# A nanobody against a cyanobacterial single-stranded DNA-binding protein

The surface this nanobody covers is mostly β-strand, with a little adjoining loop, and mixes hydrophobic and charged side chains. It belongs to a single-stranded DNA-binding protein from Cyanophyceae.

Target sequence: MNNVMIIGHLGGDPEVKYFESGACTSRMLVYLNERYMKNGERQESTHRIPVEVWGKSAEYVANYLRQGSHVAVMGSLTEARWTDQATGENRSRLMVKALRVDNLTPKAGDQANDDNDGYEDEEF

Starting nanobody: QVQLVESGGGLAKPGGSLRLSCVATGTLLSKYEAGWYRQAPGKDRELVAEILRIGTTLYADSVKGRFTISRDDAKNAVYLQMSDLKSEDTAVYYCNIIDPFAEMFSGSRIEYWGQGTRVTVSS

Computed backbone of the complex, before any changes:
């Protein structure tokens, strides 16, 4: 089983990319603030989580989410790999491939007109 | 071309205050996470303070409660307010900005540094 659920805020506008195939992806950094107690004192830590989403959800994310948007993300861990051009070293990083991104930012008076998606991304 | 210009360094007495400024040109500071580093003679460069795009701050233990980092994206500037200065704060202070998106998605370190401003704390 490979399942990740996170709630946080976007640290910047999503970046969208369209491919010639018609495929669409959006990338986001989700900032997680965690508060806890240590020796009776409040503590805070912040984690930056790279999230990528495909398809109609990627278009939704690109069109409706912005820096500061409050989001819930459901998806799975995946490994991005690349070769560092300067050193020739192989590098890797865990990221979240999102199946669903929910906008939790309140909209005063608006009814959510959310036709996103029974889209399922392709198999991991 | 992206440039960072630091100012506000100088000579201070123990217990005194200084305010460092870092102005970015050639880019929008709002795209970056920013920080102040320092390097004392004979020592490695060390993080002093960092401020994330969402406003969260992080401080080295040695400066907590004495230093405050802030940013003003309208002025394209990052600040370090230094209070209760001590002799061990003597160093060259460097402003740094880093693109968190490139770092987190590709491991590419797209960052810029200022030339440094000297802070000397002495009796």
């Amino acid at each position: 089983m490979n399942n990740v659920m996170i709630i946080g805020h976007l640290g910047g506008d999503p970046e969208v990319k369209y491919f010639e195939s018609g495929a669409c992806t959006s990338r986001m950094l989700v900032y997680l603030n965690e508060r806890y107690m240590k020796n009776g004192e409040r503590q805070e830590s912040t984690h930056r989580i790279p999230v990528e989403v495909w398809g109609k959800s990627a278009e939704y994310v690109a069109n409706y989410l912005r820096q500061g948007s409050h989001v819930a993300v459901m998806g799975s861990l995946t490994e991005a790999r690349w070769t560092d051009q300067a050193t020739g070293e192989n590098r890797s990083r865990l990221m979240v491939k999102a199946l669903r991104v929910d906008n939790l930012t309140p909209k005063a008076g608006d009814q959510a007109n959310d036709d996103n998606d029974g889209y399922e991304d392709e198999e991991f | 071309q992206v440039q960072l210009v630091e100012s506000g360094g100088g000579l201070a007495k123990p217990g005194g205050s200084l305010r460092l400024s870092c102005v970015a040109t050639g880019t929008l500071l709002s795209k970056y996470e920013a920080g102040w580093y320092r390097q004392a003679p004979g020592k490695d460069r060390e993080l002093v303070a960092e401020i994330l795009r969402i406003g969260t701050t992080l401080y080295a233990d040695s400066v907590k409660g004495r230093f405050t980092i802030s940013r003003d994206d309208a002025k394209n500037a990052v600040y370090l307010q230094m209070s209760d200065l001590k002799s061990e704060d003597t160093a060259v202070y460097y402003c740094n900005i880093i693109d968190p998106f490139a770092e987190m998605f590709s491991g590419s370190r797209i960052e810029y540094w200022g030339q440094g401003t000297r802070v000397t704390v002495s009796s």

All structures and changes in binding here are computed, not measured. Numbering runs sequentially along each chain, without an antibody scheme. Mutations are always in the binder and are made on the running best, initially the starting design.

## CDR3 and the strand surface

Binder Pro100 rests on target Leu29, while Phe105 lies against target Arg27, Met28, Leu29, Pro50, Val51 and Met95. Does P100N with F105Y bind more strongly or more weakly?

Prediction: Much more weakly, with no reliable pose. Both mutations bring polar groups to a largely hydrophobic patch, which may be costly.

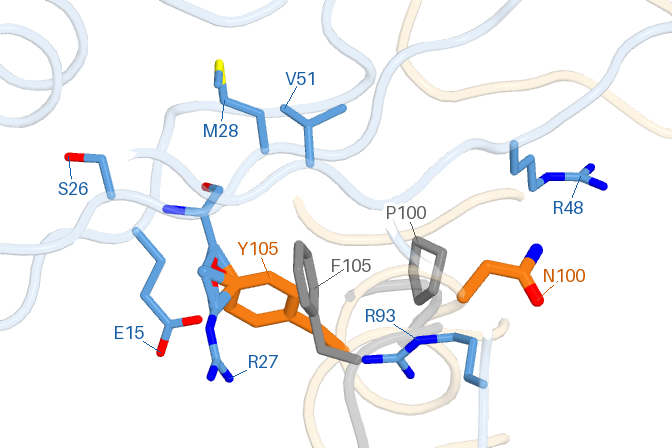
F105Y and P100N near target Arg27, Met28 and Val51, with old side chains gray, new ones orange and target residues blue. Dashes in these pictures mark polar contacts in a single prediction; the description keeps to bonds found in a majority of the models.

## Around target Arg48

Binder Thr56 grazes target Asn33 and Thr46, and Glu103 forms a salt bridge with target Arg48. What's the verdict on T56D with E103Q?

Prediction: Unfavourable, with weaker binding and an uncertain pose. Glutamine cannot keep the salt bridge, but the new charge at 56 could equally be responsible.

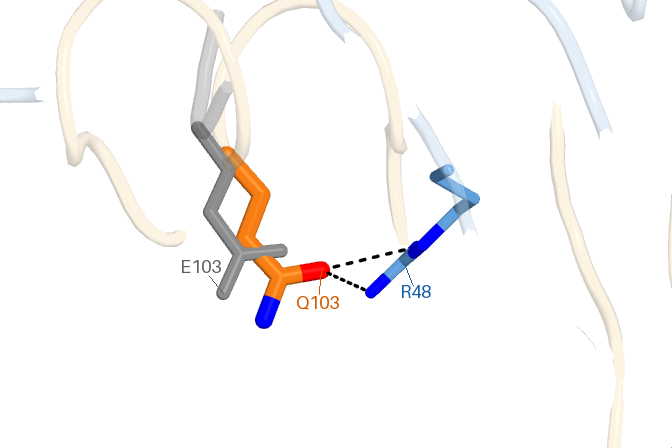
E103Q beside target Arg48.

Binder Glu33 also pairs with target Arg48, and both packs against and hydrogen-bonds to target Tyr31. Glu111 has no steady partner. Following E33D and E111D, how does binding compare?

Prediction: It is far worse, and no dependable pose emerges. Both mutations shorten a side chain while keeping its charge, and the cause is unclear.

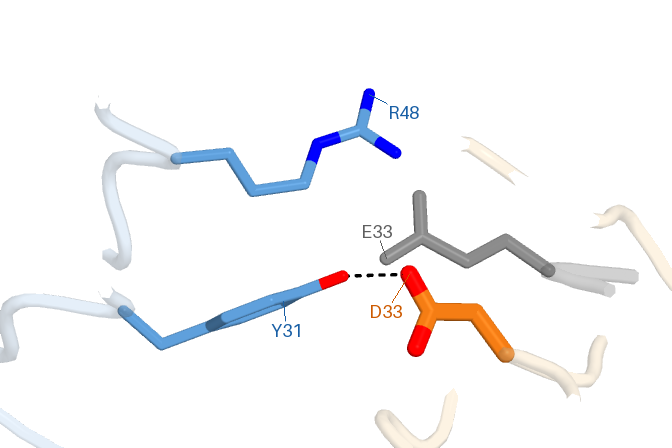
E33D beside target Tyr31 and Arg48.

## The CDR3 ring and its neighbours

Next to binder Phe105 on the hydrophobic patch, Ser106 makes a backbone hydrogen bond with target Trp82, which Gly107 brushes. Is the F105Y, S106N, G107N mutant stronger or weaker?

Prediction: Much weaker, with no trustworthy placement. The tyrosine hydroxyl may fit poorly, or replacing flexible glycine may strain the loop.

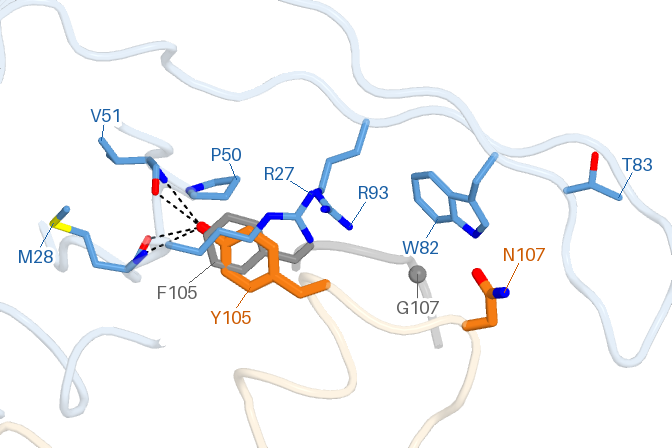
F105Y and G107N near target Arg27, Pro50 and Trp82.

Binder Arg53 packs on target Gly11 and hydrogen-bonds to its backbone, while Phe105 covers the patch around target Met28. What's the verdict on R53K with F105L?

Prediction: Very unfavourable for binding, with the pose unresolved. Leucine may underfill the ring's space, though lysine's effect cannot be separated.

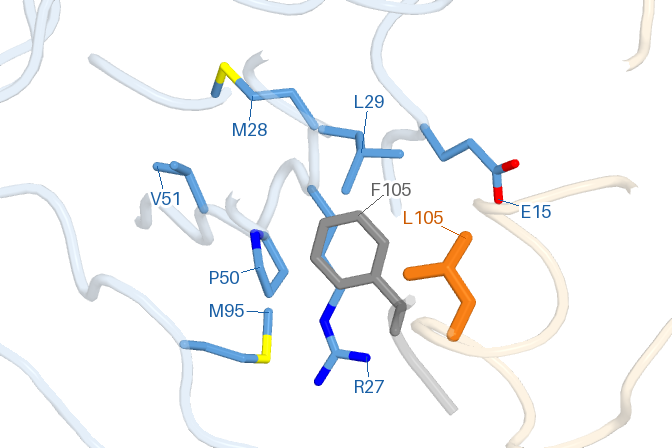
F105L among target Met28, Leu29, Pro50 and Met95.

## CDR2 and CDR3 together

Binder Ile54 sits on target Tyr31, Leu58 has no steady contact, and Pro100 touches target Leu29. Following I54V, L58H and P100M, how does the binder compare?

Prediction: It binds far better and becomes the running best. Val54 stays on Tyr31, and His58 skims target Glu44 and Thr46. Met100 packs on target Arg48 and binder Met104 on target Arg93, while Glu103 loses its salt bridge. Flexible methionine may suit the hydrocarbon part of arginine, but no mutation earns the credit alone.

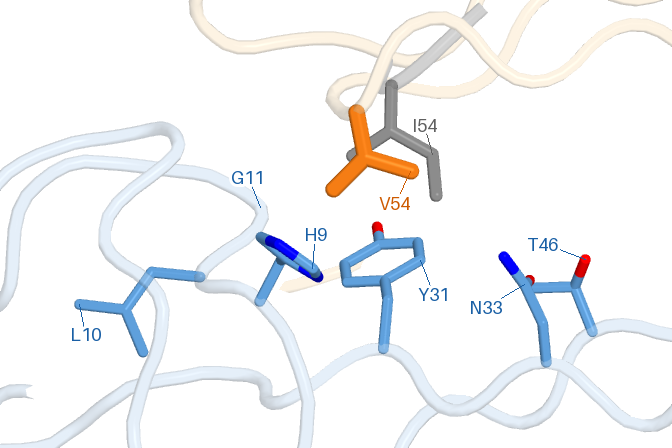
I54V near target His9, Gly11 and Tyr31.

Binder Arg53 now hydrogen-bonds with target Gln67 through backbone, as well as holding Gly11. Ser106 and Gly107 lightly touch target Trp82, and Gly107 also grazes target Arg93. Is R53G with S106N and G107R stronger or weaker?

Prediction: Much weaker. The pose shifts and Gly53 keeps only glancing contacts. Asn106 brushes target Arg27 and Arg107 settles on Trp82, but binder Leu52 leaves target Tyr31 and Phe101 leaves target Met28. Moving one glycine from CDR3 to CDR2 may reshape both loops.

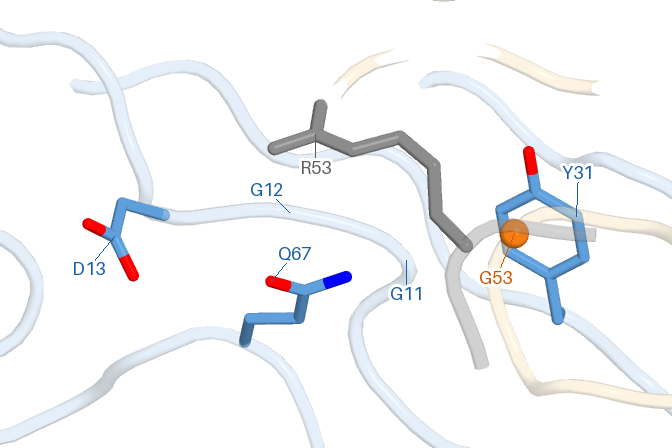
R53G near target Gly11, Tyr31 and Gln67.

## The aromatic contacts

Binder Glu33 holds target Tyr31 and Arg48, Phe105 covers the hydrophobic patch, and Ser106 grazes target Trp82. What's the verdict on E33I, F105W and S106A?

Prediction: Strongly unfavourable, with no credible pose. Isoleucine can form neither of glutamate's side-chain bonds, and tryptophan may be too bulky.

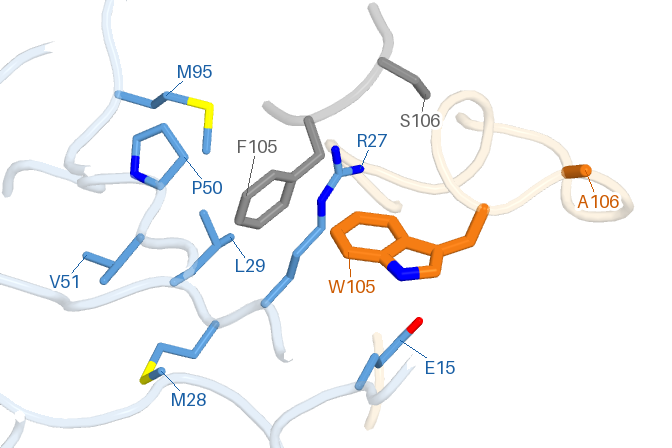
F105W and S106A, laid onto the earlier design's pose, near target Arg27, Met28 and Met95.

Binder Phe101 lies on target Glu15, Arg27, Met28 and Leu29, sharing the last three with Phe105. Following F101L and F105Y, how does binding compare?

Prediction: It is far worse, and the placement is unreliable. The two rings may work as a pair. Every mutant containing F105Y has fared badly, though each carried other mutations.

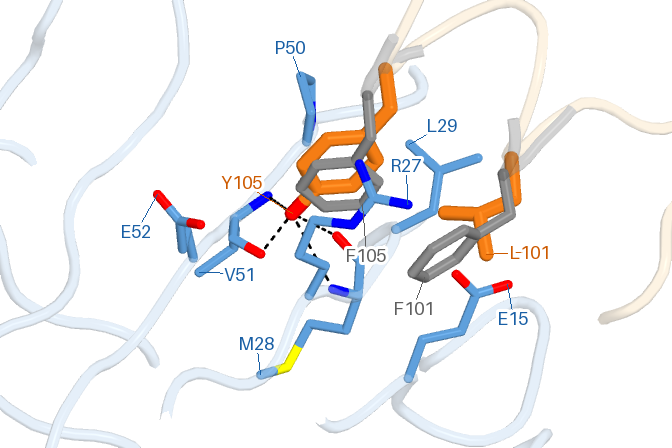
F101L and F105Y near target Glu15, Arg27 and Leu29.

## The edges of the site

Binder His58 skims target Glu44 and Thr46, and Ser106 skims target Trp82. Is H58Y with S106T stronger or weaker?

Prediction: Weaker. Tyr58 packs on target Ser45 and Thr46 and hydrogen-bonds to the latter, while Thr106 still only grazes Trp82. Binder Arg53 loses its bond to target Gln67, so the larger ring may displace CDR2.

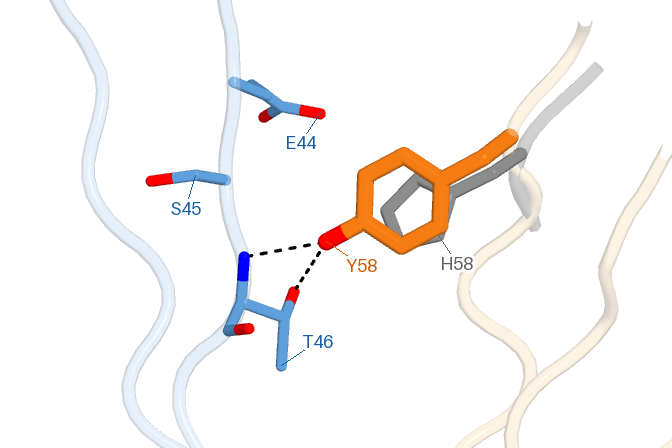
H58Y beside target Glu44, Ser45 and Thr46.

Binder Arg53 engages target Gly11 and Gln67. Met104 packs on target Leu29, Arg48, Pro50 and Arg93, with a backbone hydrogen bond to Arg93. What's the verdict on R53S with M104W?

Prediction: Unfavourable, with weaker binding. Ser53 preserves arginine's contacts, and binder Ser30 gains a backbone bond with Gln67. Trp104 keeps the packing but loses the Arg93 hydrogen bond, making its bulk the likelier cause.

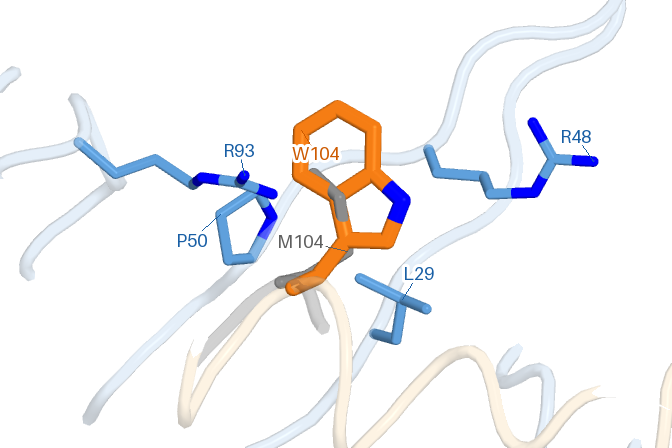
M104W among target Leu29, Arg48, Pro50 and Arg93.

## The Gly11 loop and CDR3 partners

Binder Arg53 still engages target Gly11 and Gln67, while Ala102 has no steady partner. Following R53T and A102R, how does the binder compare?

Prediction: It binds better and becomes the running best. Thr53 keeps those contacts, binder Ser30 again bonds with Gln67, and Arg102 forms a salt bridge with target Glu15. A small hydroxyl side chain seems sufficient at 53, and the new charge pair plausibly helps.

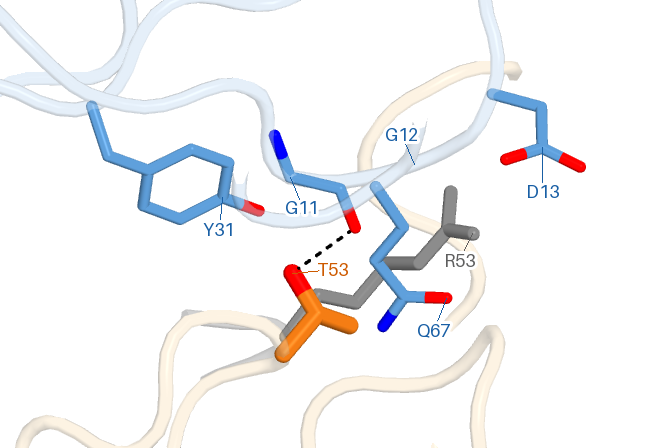
R53T near target Gly11, Tyr31 and Gln67.

Binder Thr53 hydrogen-bonds with target Gly11 and Gln67, and Phe101 rests on target Glu15, Arg27 and Met28. Is T53V with F101M stronger or weaker?

Prediction: Weaker. Met101 keeps the same partners. Val53 packs on Gly11 and target Tyr31 but loses both hydrogen bonds. Binder Val54 also loses its packing on target His9, and His58 its bond to target Thr46. Valine resembles threonine without the hydroxyl, suggesting that this group helps seat CDR2.

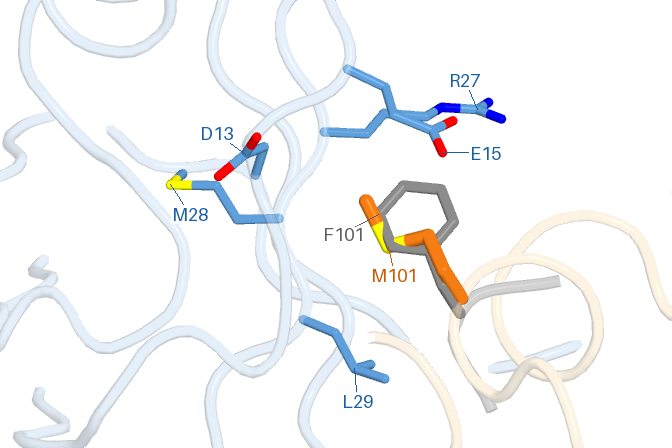
F101M near target Glu15, Arg27 and Met28.

Binder Thr53 holds target Gly11 and Gln67, and Met100 leans on target Arg48. What's the verdict on T53R with M100D?

Prediction: Very unfavourable, with much weaker binding. Asp100 forms a salt bridge with Arg48 while binder Glu33 loses its own, so the acids may compete. Arg53 misses the Gly11 hydrogen bond, binder Ser30 releases Gln67, and Val54 leaves target His9.

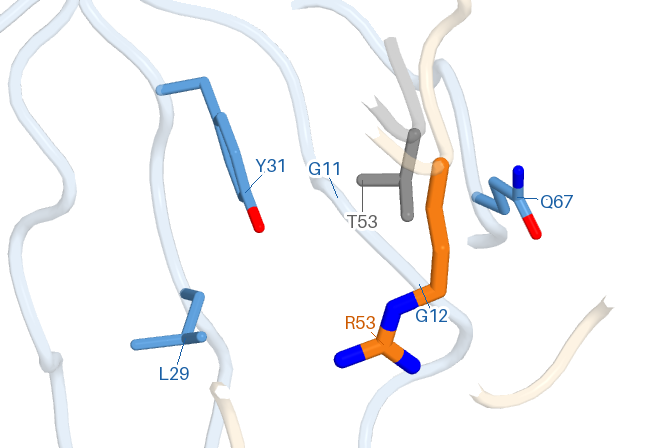
T53R near target Gly11, Tyr31 and Gln67.

## Target Tyr31, Arg48 and Arg93

Binder Glu33 holds target Tyr31 and Arg48, while Glu103 makes only a backbone hydrogen bond with target Arg93. Following E33D and E103L, how does binding compare?

Prediction: It is better, and both mutations are kept. Asp33 retains the Tyr31 contacts and the salt bridge, and Leu103 has no steady partner. Binder Phe105 regains target Leu29, while Met104 leaves Arg48. Removing an unpaired charge may help. The earlier setback with E33D may therefore reflect E111D or the different background.

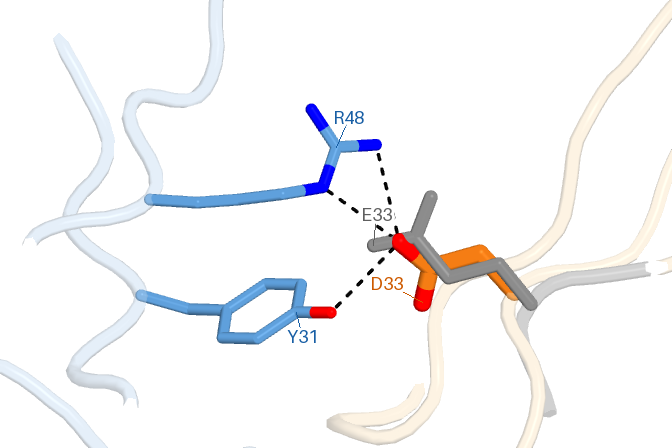
E33D beside target Tyr31 and Arg48.

## What this target wants

The best design overall carries E33D, R53T, I54V, L58H, P100M, A102R and E103L. It is predicted to bind far better than the start, with a confidently modelled interface.

Final nanobody: QVQLVESGGGLAKPGGSLRLSCVATGTLLSKYDAGWYRQAPGKDRELVAEILTVGTTHYADSVKGRFTISRDDAKNAVYLQMSDLKSEDTAVYYCNIIDMFRLMFSGSRIEYWGQGTRVTVSS

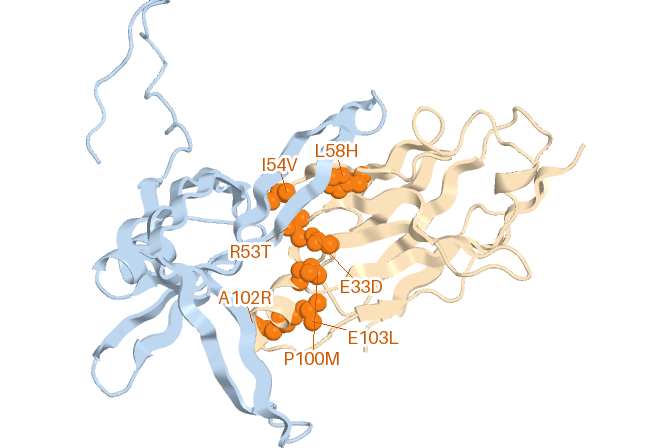
The final complex, with the target pale blue, the binder pale orange and side chains that differ from the start as orange spheres.

The predictions favor a hydrophobic CDR3 core: phenylalanines at binder 101 and 105 over target Arg27 and Met28, with methionines at 100 on target Arg48 and at 104 on target Leu29 and Pro50. Around it, they favor an acid at binder 33 for target Tyr31 and Arg48, and arginine at 102 for target Glu15. In CDR2, they favor threonine at 53 for target Gly11 and Gln67, leucine at 52 and valine at 54 on Tyr31, and histidine at 58 along target Glu44 to Thr46.

They discourage replacing either phenylalanine, larger rings at binder 58 or 104, an acid at 100, and glycine or valine at 53. These mutations were always made alongside others, so each warning remains an inference.